The target is a winged helix-turn-helix domain-containing protein from Enterobacter.

Target sequence: MLNTIAIGTSLTLDVQTRELTWTDTQESVTLPQSAYLCLAALAEAQGEVLSQEQLMEIGWRSAGVEVIDDSVRVMITKLRRAFAQLDLQEAITLIAVTRSGYRLLVREASSELPPPAQDEPAVPDVPPVAAHAPARDCRF

Starting nanobody (VHH), numbered sequentially along the chain: QVQLVETGGGLVQPGGSLRLSCTASGFTFNMLFSTWYRQAPGKQRELVAVILAKSGIRNYTDSVRGRFTISRDNTKNMVYLQMNSLKPEDTAVYYCNVGGSSSWGQGTQVTVSS

This is the structural model for those sequences.
């Protein structure tokens, strides 16, 4: 069993510490257990949707913890904050799929893969802001 | 369609051990997680363990942590539950599940009694 799980090429998730680390900077955040388990499951689903019920089973029922209303949405918010804290909100996105659940989109840094027909998904389901600064260095 | 068959249950004294097995067919485990549930008489079915298919990350309810071990064999499409230090409150019918599927097997009875 591996001690770490790679998410894309730039992130690792430590199995024992629940630390999510951006490998370029070595900055990390520690995830709550539910967020850690759900992120691991979303990552290995490779872009497929996990239903709210599947996320509730993985993140809460597996530990014998009762699931309250909005538990999944709150956990998704915590994951988005963790990604933002690591400055990764452009590289990794949690997409809400109406009435179906959530999926994880990982946009690879293109240092190895210049953009020949990149699989660029639709913009995130969060409202784009006008201050979504394109001058935010679309540079590689 | 997923088909699930649980085996390995039986009667055991407190402190004993059993190893449950689950054979799943009709779907690949590579994209899913696997679980063990149990249902004691008069109670609702409860999840006791989960394992993620690719990473092998495991989690357990507090009542079984340290005593039960979930594992899987991807080459045989098998999921296992090693149960050690069994207690009378572990008495239940045990069911496996794959990916939160609505398909269930018949389960396997575990009885812990002196």

All structures and outcomes here come from computation, and none is a laboratory measurement.

The first mutant carries Arg58Ile in the binder's CDR2, and the modelled interface deteriorates. Arg58 only grazes the target's Met1, and isoleucine makes no consistent contact. Elsewhere, the binder's Leu52 stops packing against target Glu44. That indirect loss may explain the result, and the starting design remains the current lead.

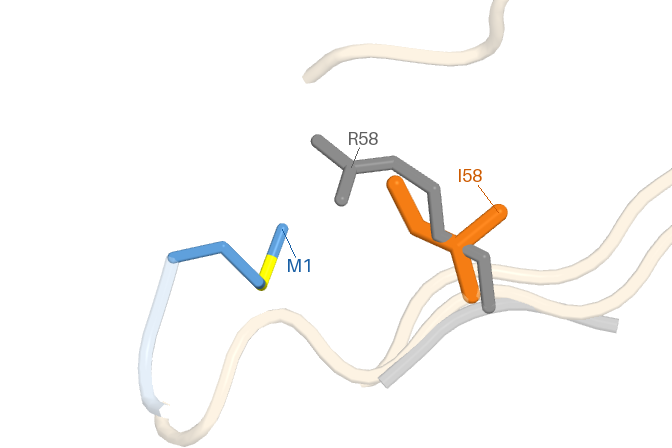
Arg58Ile beside target Met1, with the old side chain in gray, the new one in orange and target residues in blue. In every panel, a dashed line is a polar contact in that particular model; the text goes by what most predictions agree on, which may be fewer bonds.

Phe33Val, in CDR1, is strongly disfavored by the calculation. The binder's Phe33 lies against Gln54 and Ile58 on a target helix, and with valine the model cannot place the binder with confidence. Valine is also hydrophobic, but probably too short to cover the same surface.

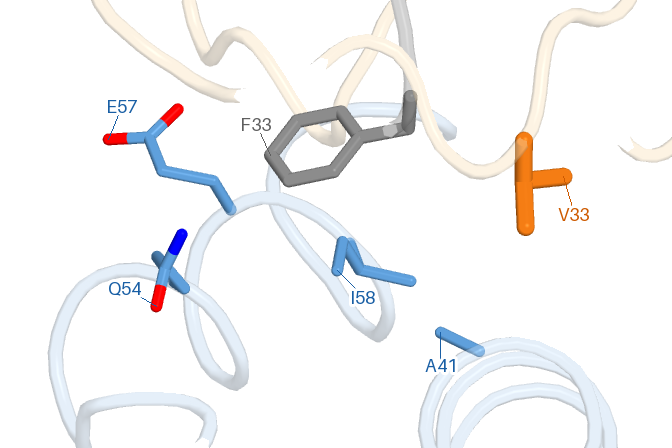
Phe33Val with target Ala41, Gln54, Glu57 and Ile58.

With Phe33Ser, the modelled interface deteriorates sharply. No reliable binding mode emerges to replace the one in which the ring meets target Gln54 and Ile58. A small, polar serine presumably has little to offer the nonpolar side chain of Ile58.

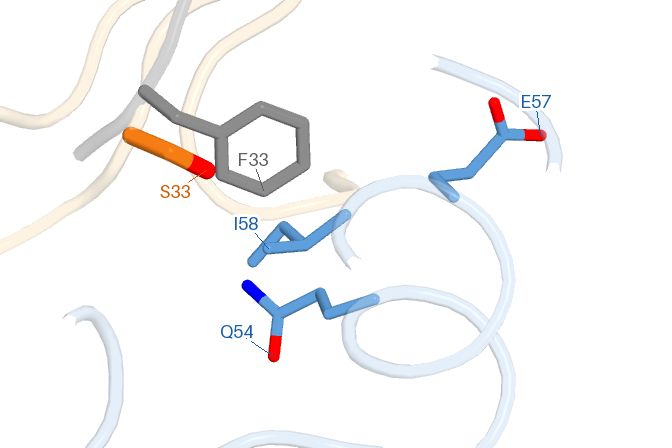
Phe33Ser with target Gln54, Glu57 and Ile58.

Arg58Thr is favored by the calculation and becomes the current lead. Arginine's faint contact with target Met1 disappears, and threonine forms no lasting contact of its own. Isoleucine gave up the same contact and fared worse, so the contacts do not explain this gain. A small polar residue may simply suit a position outside the interface.

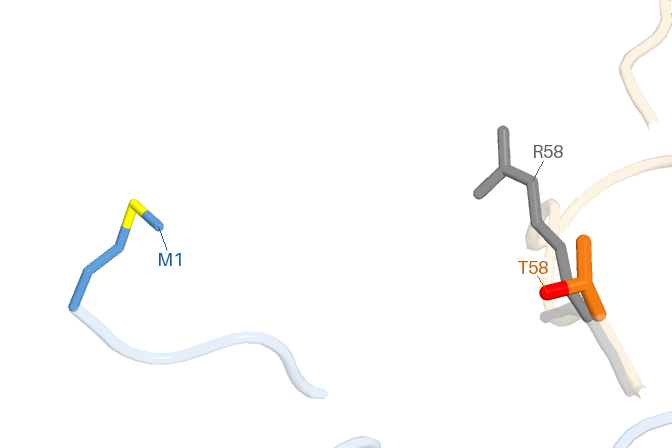
Arg58Thr beside target Met1.

The calculation strongly disfavors Ser55Val in CDR2. The binder's Ser55 packs against target Ile5 and hydrogen-bonds to target Glu44 through both its backbone and its side chain. Valine keeps the packing and the backbone bond but has no hydroxyl for the second bond, and the binder's Thr61 also loses contact with target Ala63. The likely lesson is that a similar size cannot make up for a missing donor beside a carboxylate.

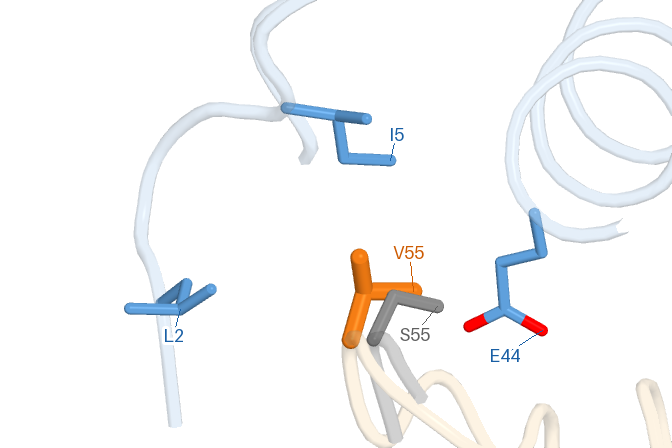
Ser55Val with target Leu2, Ile5 and Glu44.

Lys54His, also in CDR2, makes the modelled interface deteriorate. The binder's Lys54 packs against target Glu44 and bonds to it through its own backbone, while its side chain donates hydrogen bonds to the Glu44 backbone and to target Gln46. Histidine preserves the packing and the backbone bond but loses both side-chain bonds, probably because it lacks lysine's reach and flexibility.

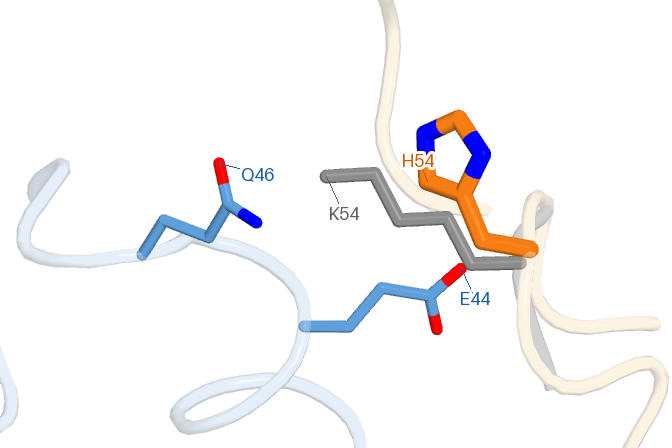
Lys54His with target Glu44 and Gln46.

The triple mutant Leu52Thr/Lys54Tyr/Asn59His is heavily disfavored. In the current lead, Leu52 rests on target Ala40, Ala41 and Glu44, Lys54 bonds to Glu44 and Gln46, and Asn59 packs against target Leu37 and Ser62 while hydrogen-bonding to the latter. With all three CDR2 residues replaced, the binder's placement becomes uncertain, and the blame cannot be assigned to any one substitution.

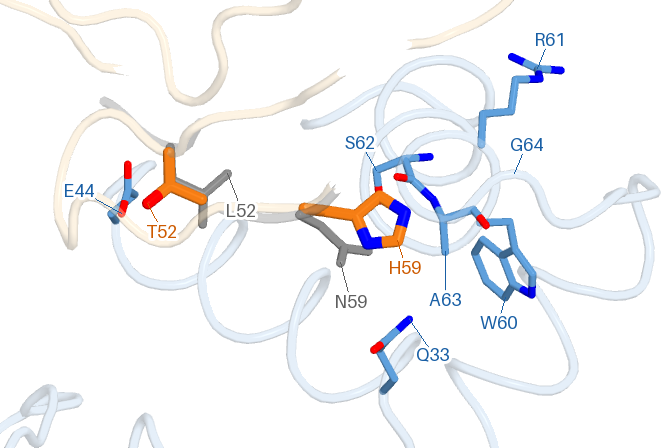
Asn59His and Leu52Thr, laid onto the earlier design's pose, with target residues including Gln33, Glu44, Arg61 and Ser62.

For Phe33Gly/Ala53Gln/Lys54Arg, the modelled interface deteriorates severely. The substitutions remove the ring that covers target Gln54 and Ile58 and alter two binder residues that hydrogen-bond to target Glu44. The model finds no dependable arrangement. Given the earlier results at position 33, losing the ring could be enough, but this mutant does not separate the effects.

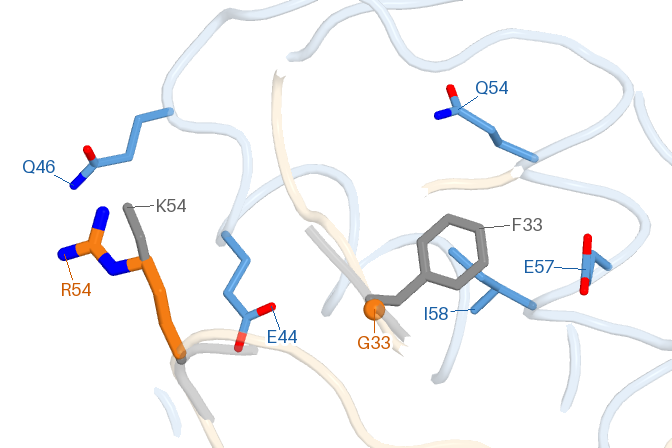
Lys54Arg and Phe33Gly with target Glu44, Gln46, Gln54, Glu57 and Ile58.

Phe33Arg is strongly disfavored by the calculation. The packing on target Gln54 and Ile58 again gives way to an uncertain complex. Arginine is long and might in principle pair with the nearby target Glu57, but a flexible, charged chain seems a poor replacement for a flat, nonpolar ring.

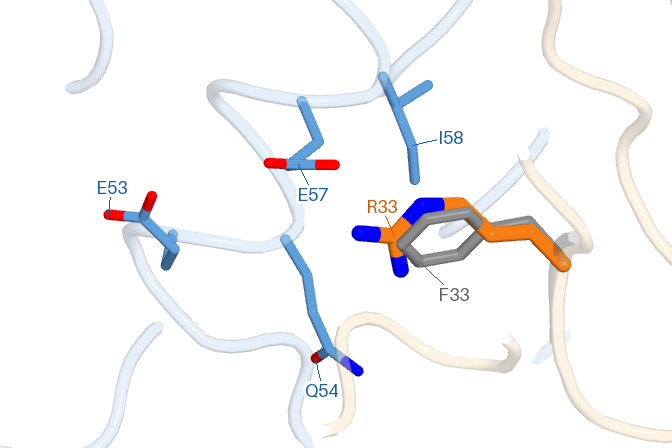
Phe33Arg, laid onto the earlier design's pose, with target Glu53, Gln54, Glu57 and Ile58.

Leu32Lys/Leu52His/Lys54Tyr brings a large deterioration in the modelled interface. The binder's Leu32, in CDR1, packs against target Ala45 and Leu50, Leu52 covers Ala40, Ala41 and Glu44, and Lys54 bonds to Glu44 and Gln46. The mutant has no trustworthy pose. Putting charged or polar groups on two largely nonpolar patches is a plausible cause, although the loss of Lys54 may contribute too.

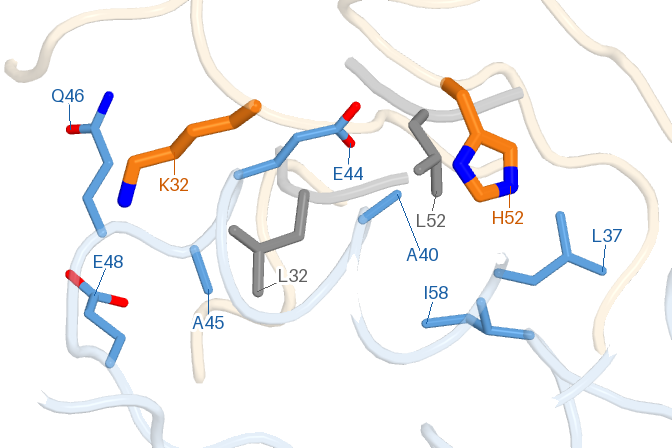
Leu52His and Leu32Lys with target residues including Ala40, Glu44, Ala45 and Gln46.

Phe33Leu is disfavored, though less severely than the earlier substitutions at this position. Leucine still packs against target Ile58 but no longer against Gln54, and the binder's Gly99, in CDR3, loses its backbone hydrogen bond to that same glutamine. A new contact between binder Leu32 and target Ala41 does not make up the difference. Leucine appears to supply the ring's hydrophobic character without its breadth.

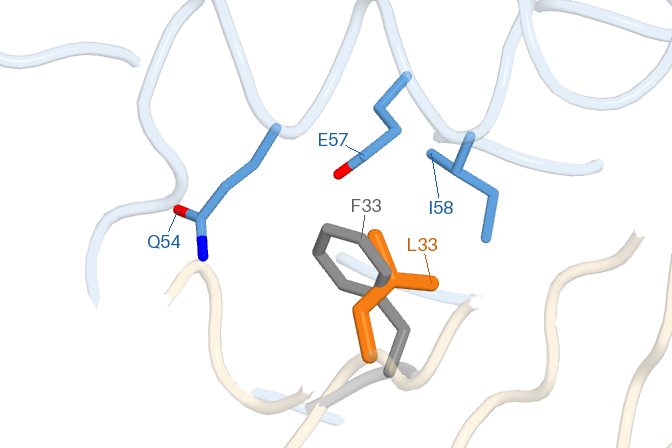
Phe33Leu with target Gln54, Glu57 and Ile58.

With Leu32Val/Ala53Leu/Gly100Ala, the modelled interface improves, and all three substitutions join Thr58 in the current lead. Val32 keeps the contact with target Ala45 and trades Leu50 for Ala41. Leu53 only brushes target Glu44, without the backbone hydrogen bond that Ala53 made. In CDR3, Ala100 lightly touches target Gln54 and Glu57, where glycine had no stable contact. A better fit of valine against the two alanines, or a stiffer CDR3, could be responsible, but none of these substitutions is tested alone.

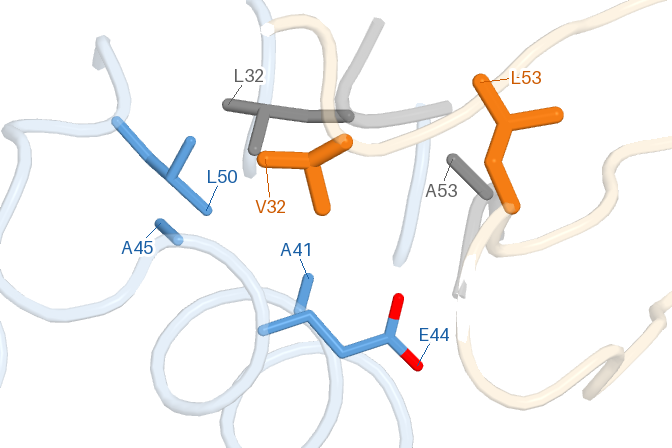
Leu32Val and Ala53Leu with target Ala41, Glu44, Ala45 and Leu50.

The calculation strongly disfavors Phe33Ile. In the current lead, the ring packs against target Gln54, Glu57 and Ile58, whereas isoleucine merely skims Ala41, Gln54 and Ile58. The binder's Thr61 also loses its packing on target Gly64. Isoleucine, like valine, branches close to the backbone, which may make it a poorer fit here than leucine.

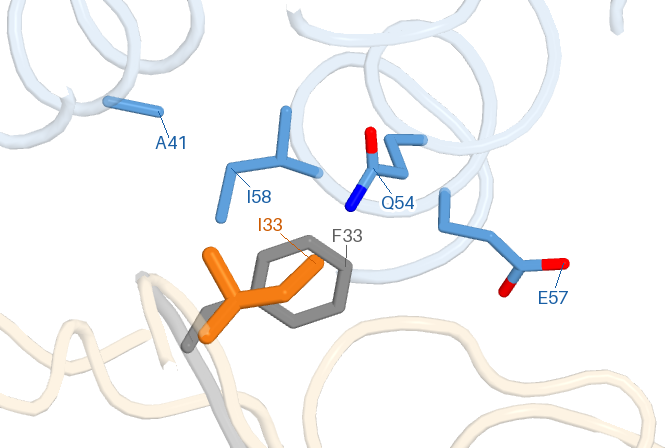
Phe33Ile with target Ala41, Gln54, Glu57 and Ile58.

Ile57Ser, in CDR2, causes the modelled interface to deteriorate greatly. The binder's Ile57 sits against a hydrophobic cluster of target Ile5, Val15 and Tyr36. Serine exchanges that packing for a hydrogen bond to Tyr36, and the binder's Asn59 stops packing against target Ser62. The new bond appears to be worth much less than the nonpolar contact it replaces.

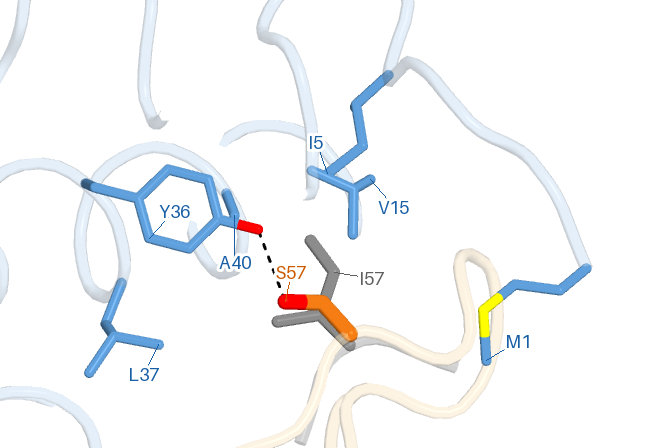
Ile57Ser with target residues including Ile5, Val15 and Tyr36.

Ile57Gln is strongly disfavored as well. Glutamine is long enough to keep the packing on target Ile5 and Val15, and it hydrogen-bonds to Tyr36 instead of packing against it. Further along the binder, Asn59 loses its packing on target Ser62, and Thr61 on Ala63 and Gly64. Together, the two substitutions at position 57 suggest that this site needs a nonpolar side chain, and that reaching it is not enough.

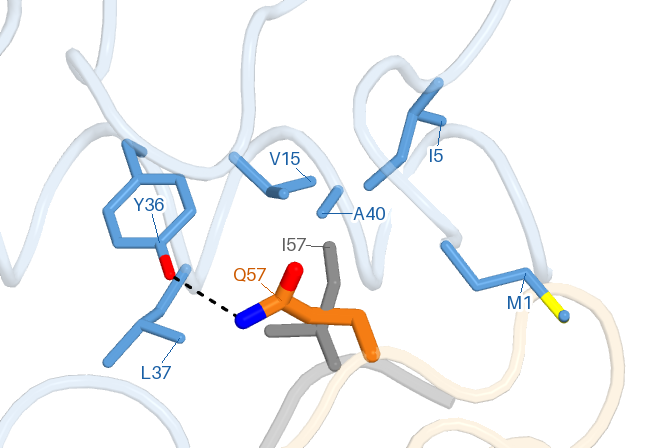
Ile57Gln with target residues including Ile5, Val15 and Tyr36.

On introducing Leu52Phe, the modelled interface deteriorates steeply. Phenylalanine keeps leucine's contacts with target Ala40, Ala41 and Glu44 and also reaches target Ile58. However, the binder's Lys54 no longer packs against Glu44, nor its Ile57 against target Tyr36. The larger ring probably displaces the surrounding loop, so a residue can gain contact at the expense of its neighbors.

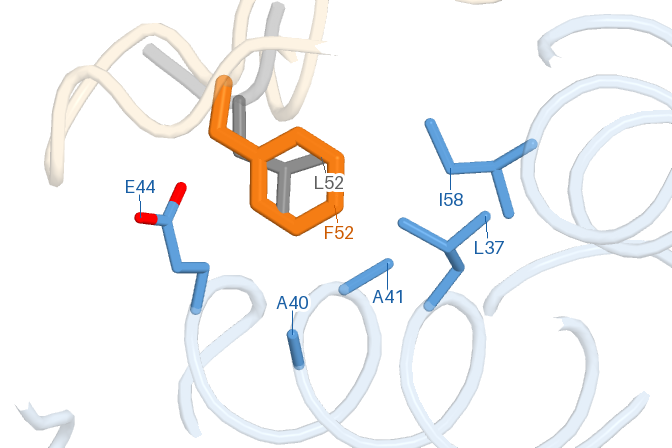
Leu52Phe with target Leu37, Ala40, Ala41, Glu44 and Ile58.

Gly99Asn, in CDR3, is favored by the calculation and is carried into the current lead. Both residues make the same backbone hydrogen bond to target Gln54, so the contacts do not account for the improvement. One possibility is that replacing a flexible glycine steadies the loop that presents this bond.

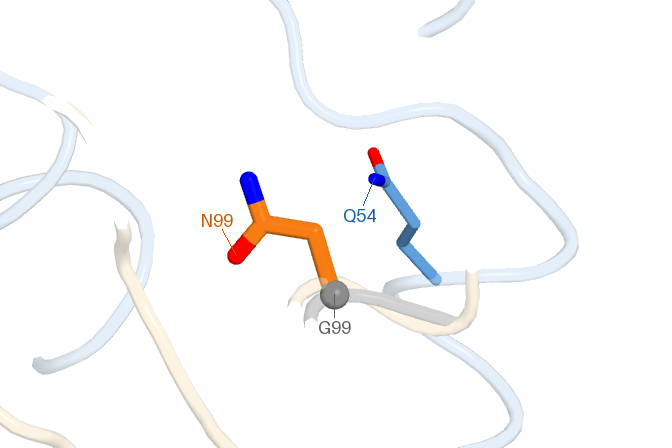
Gly99Asn with target Gln54.

The best design overall carries Leu32Val/Ala53Leu/Arg58Thr/Gly99Asn/Gly100Ala. Its interface is predicted with confidence and is strongly favored over that of the starting nanobody.

Final sequence: QVQLVETGGGLVQPGGSLRLSCTASGFTFNMVFSTWYRQAPGKQRELVAVILLKSGITNYTDSVRGRFTISRDNTKNMVYLQMNSLKPEDTAVYYCNVNASSSWGQGTQVTVSS

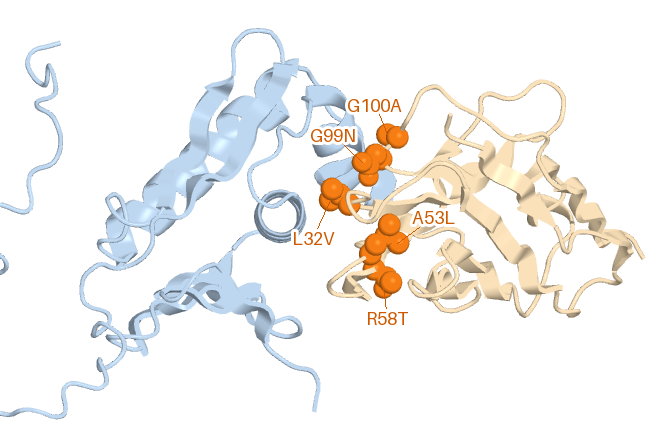
The whole final complex, with the target in pale blue, the binder in pale orange and the side chains that differ from the start as orange spheres.

For this target, the predictions favor a binder with well-fitted nonpolar side chains at three positions: a broad aromatic Phe33 on target Gln54 and Ile58, a medium-sized Leu52 on target Ala40, Ala41 and Glu44, and Ile57 in the target's Ile5, Val15 and Tyr36 cluster. Beside these, they favor precisely placed hydrogen-bond donors, with the small hydroxyl of Ser55 meeting target Glu44 and the long side chain of Lys54 reaching target Gln46.

The modelled interface also keeps the binder's Asn59 and the backbones of Tyr60 and Thr61 bonded to target Ser62, with framework Tyr37 on target Glu57 and Leu47 on target Glu57, Arg61 and Ser62. None of these is tested individually. The gains come around this core, from Thr58, Asn99 and the combination of Val32, Leu53 and Ala100, with little new contact to explain them.

The predictions argue against smaller or charged replacements for Phe33, a bulky ring at binder position 52, polar residues at 57, and giving up the side-chain hydrogen bonds at 54 and 55.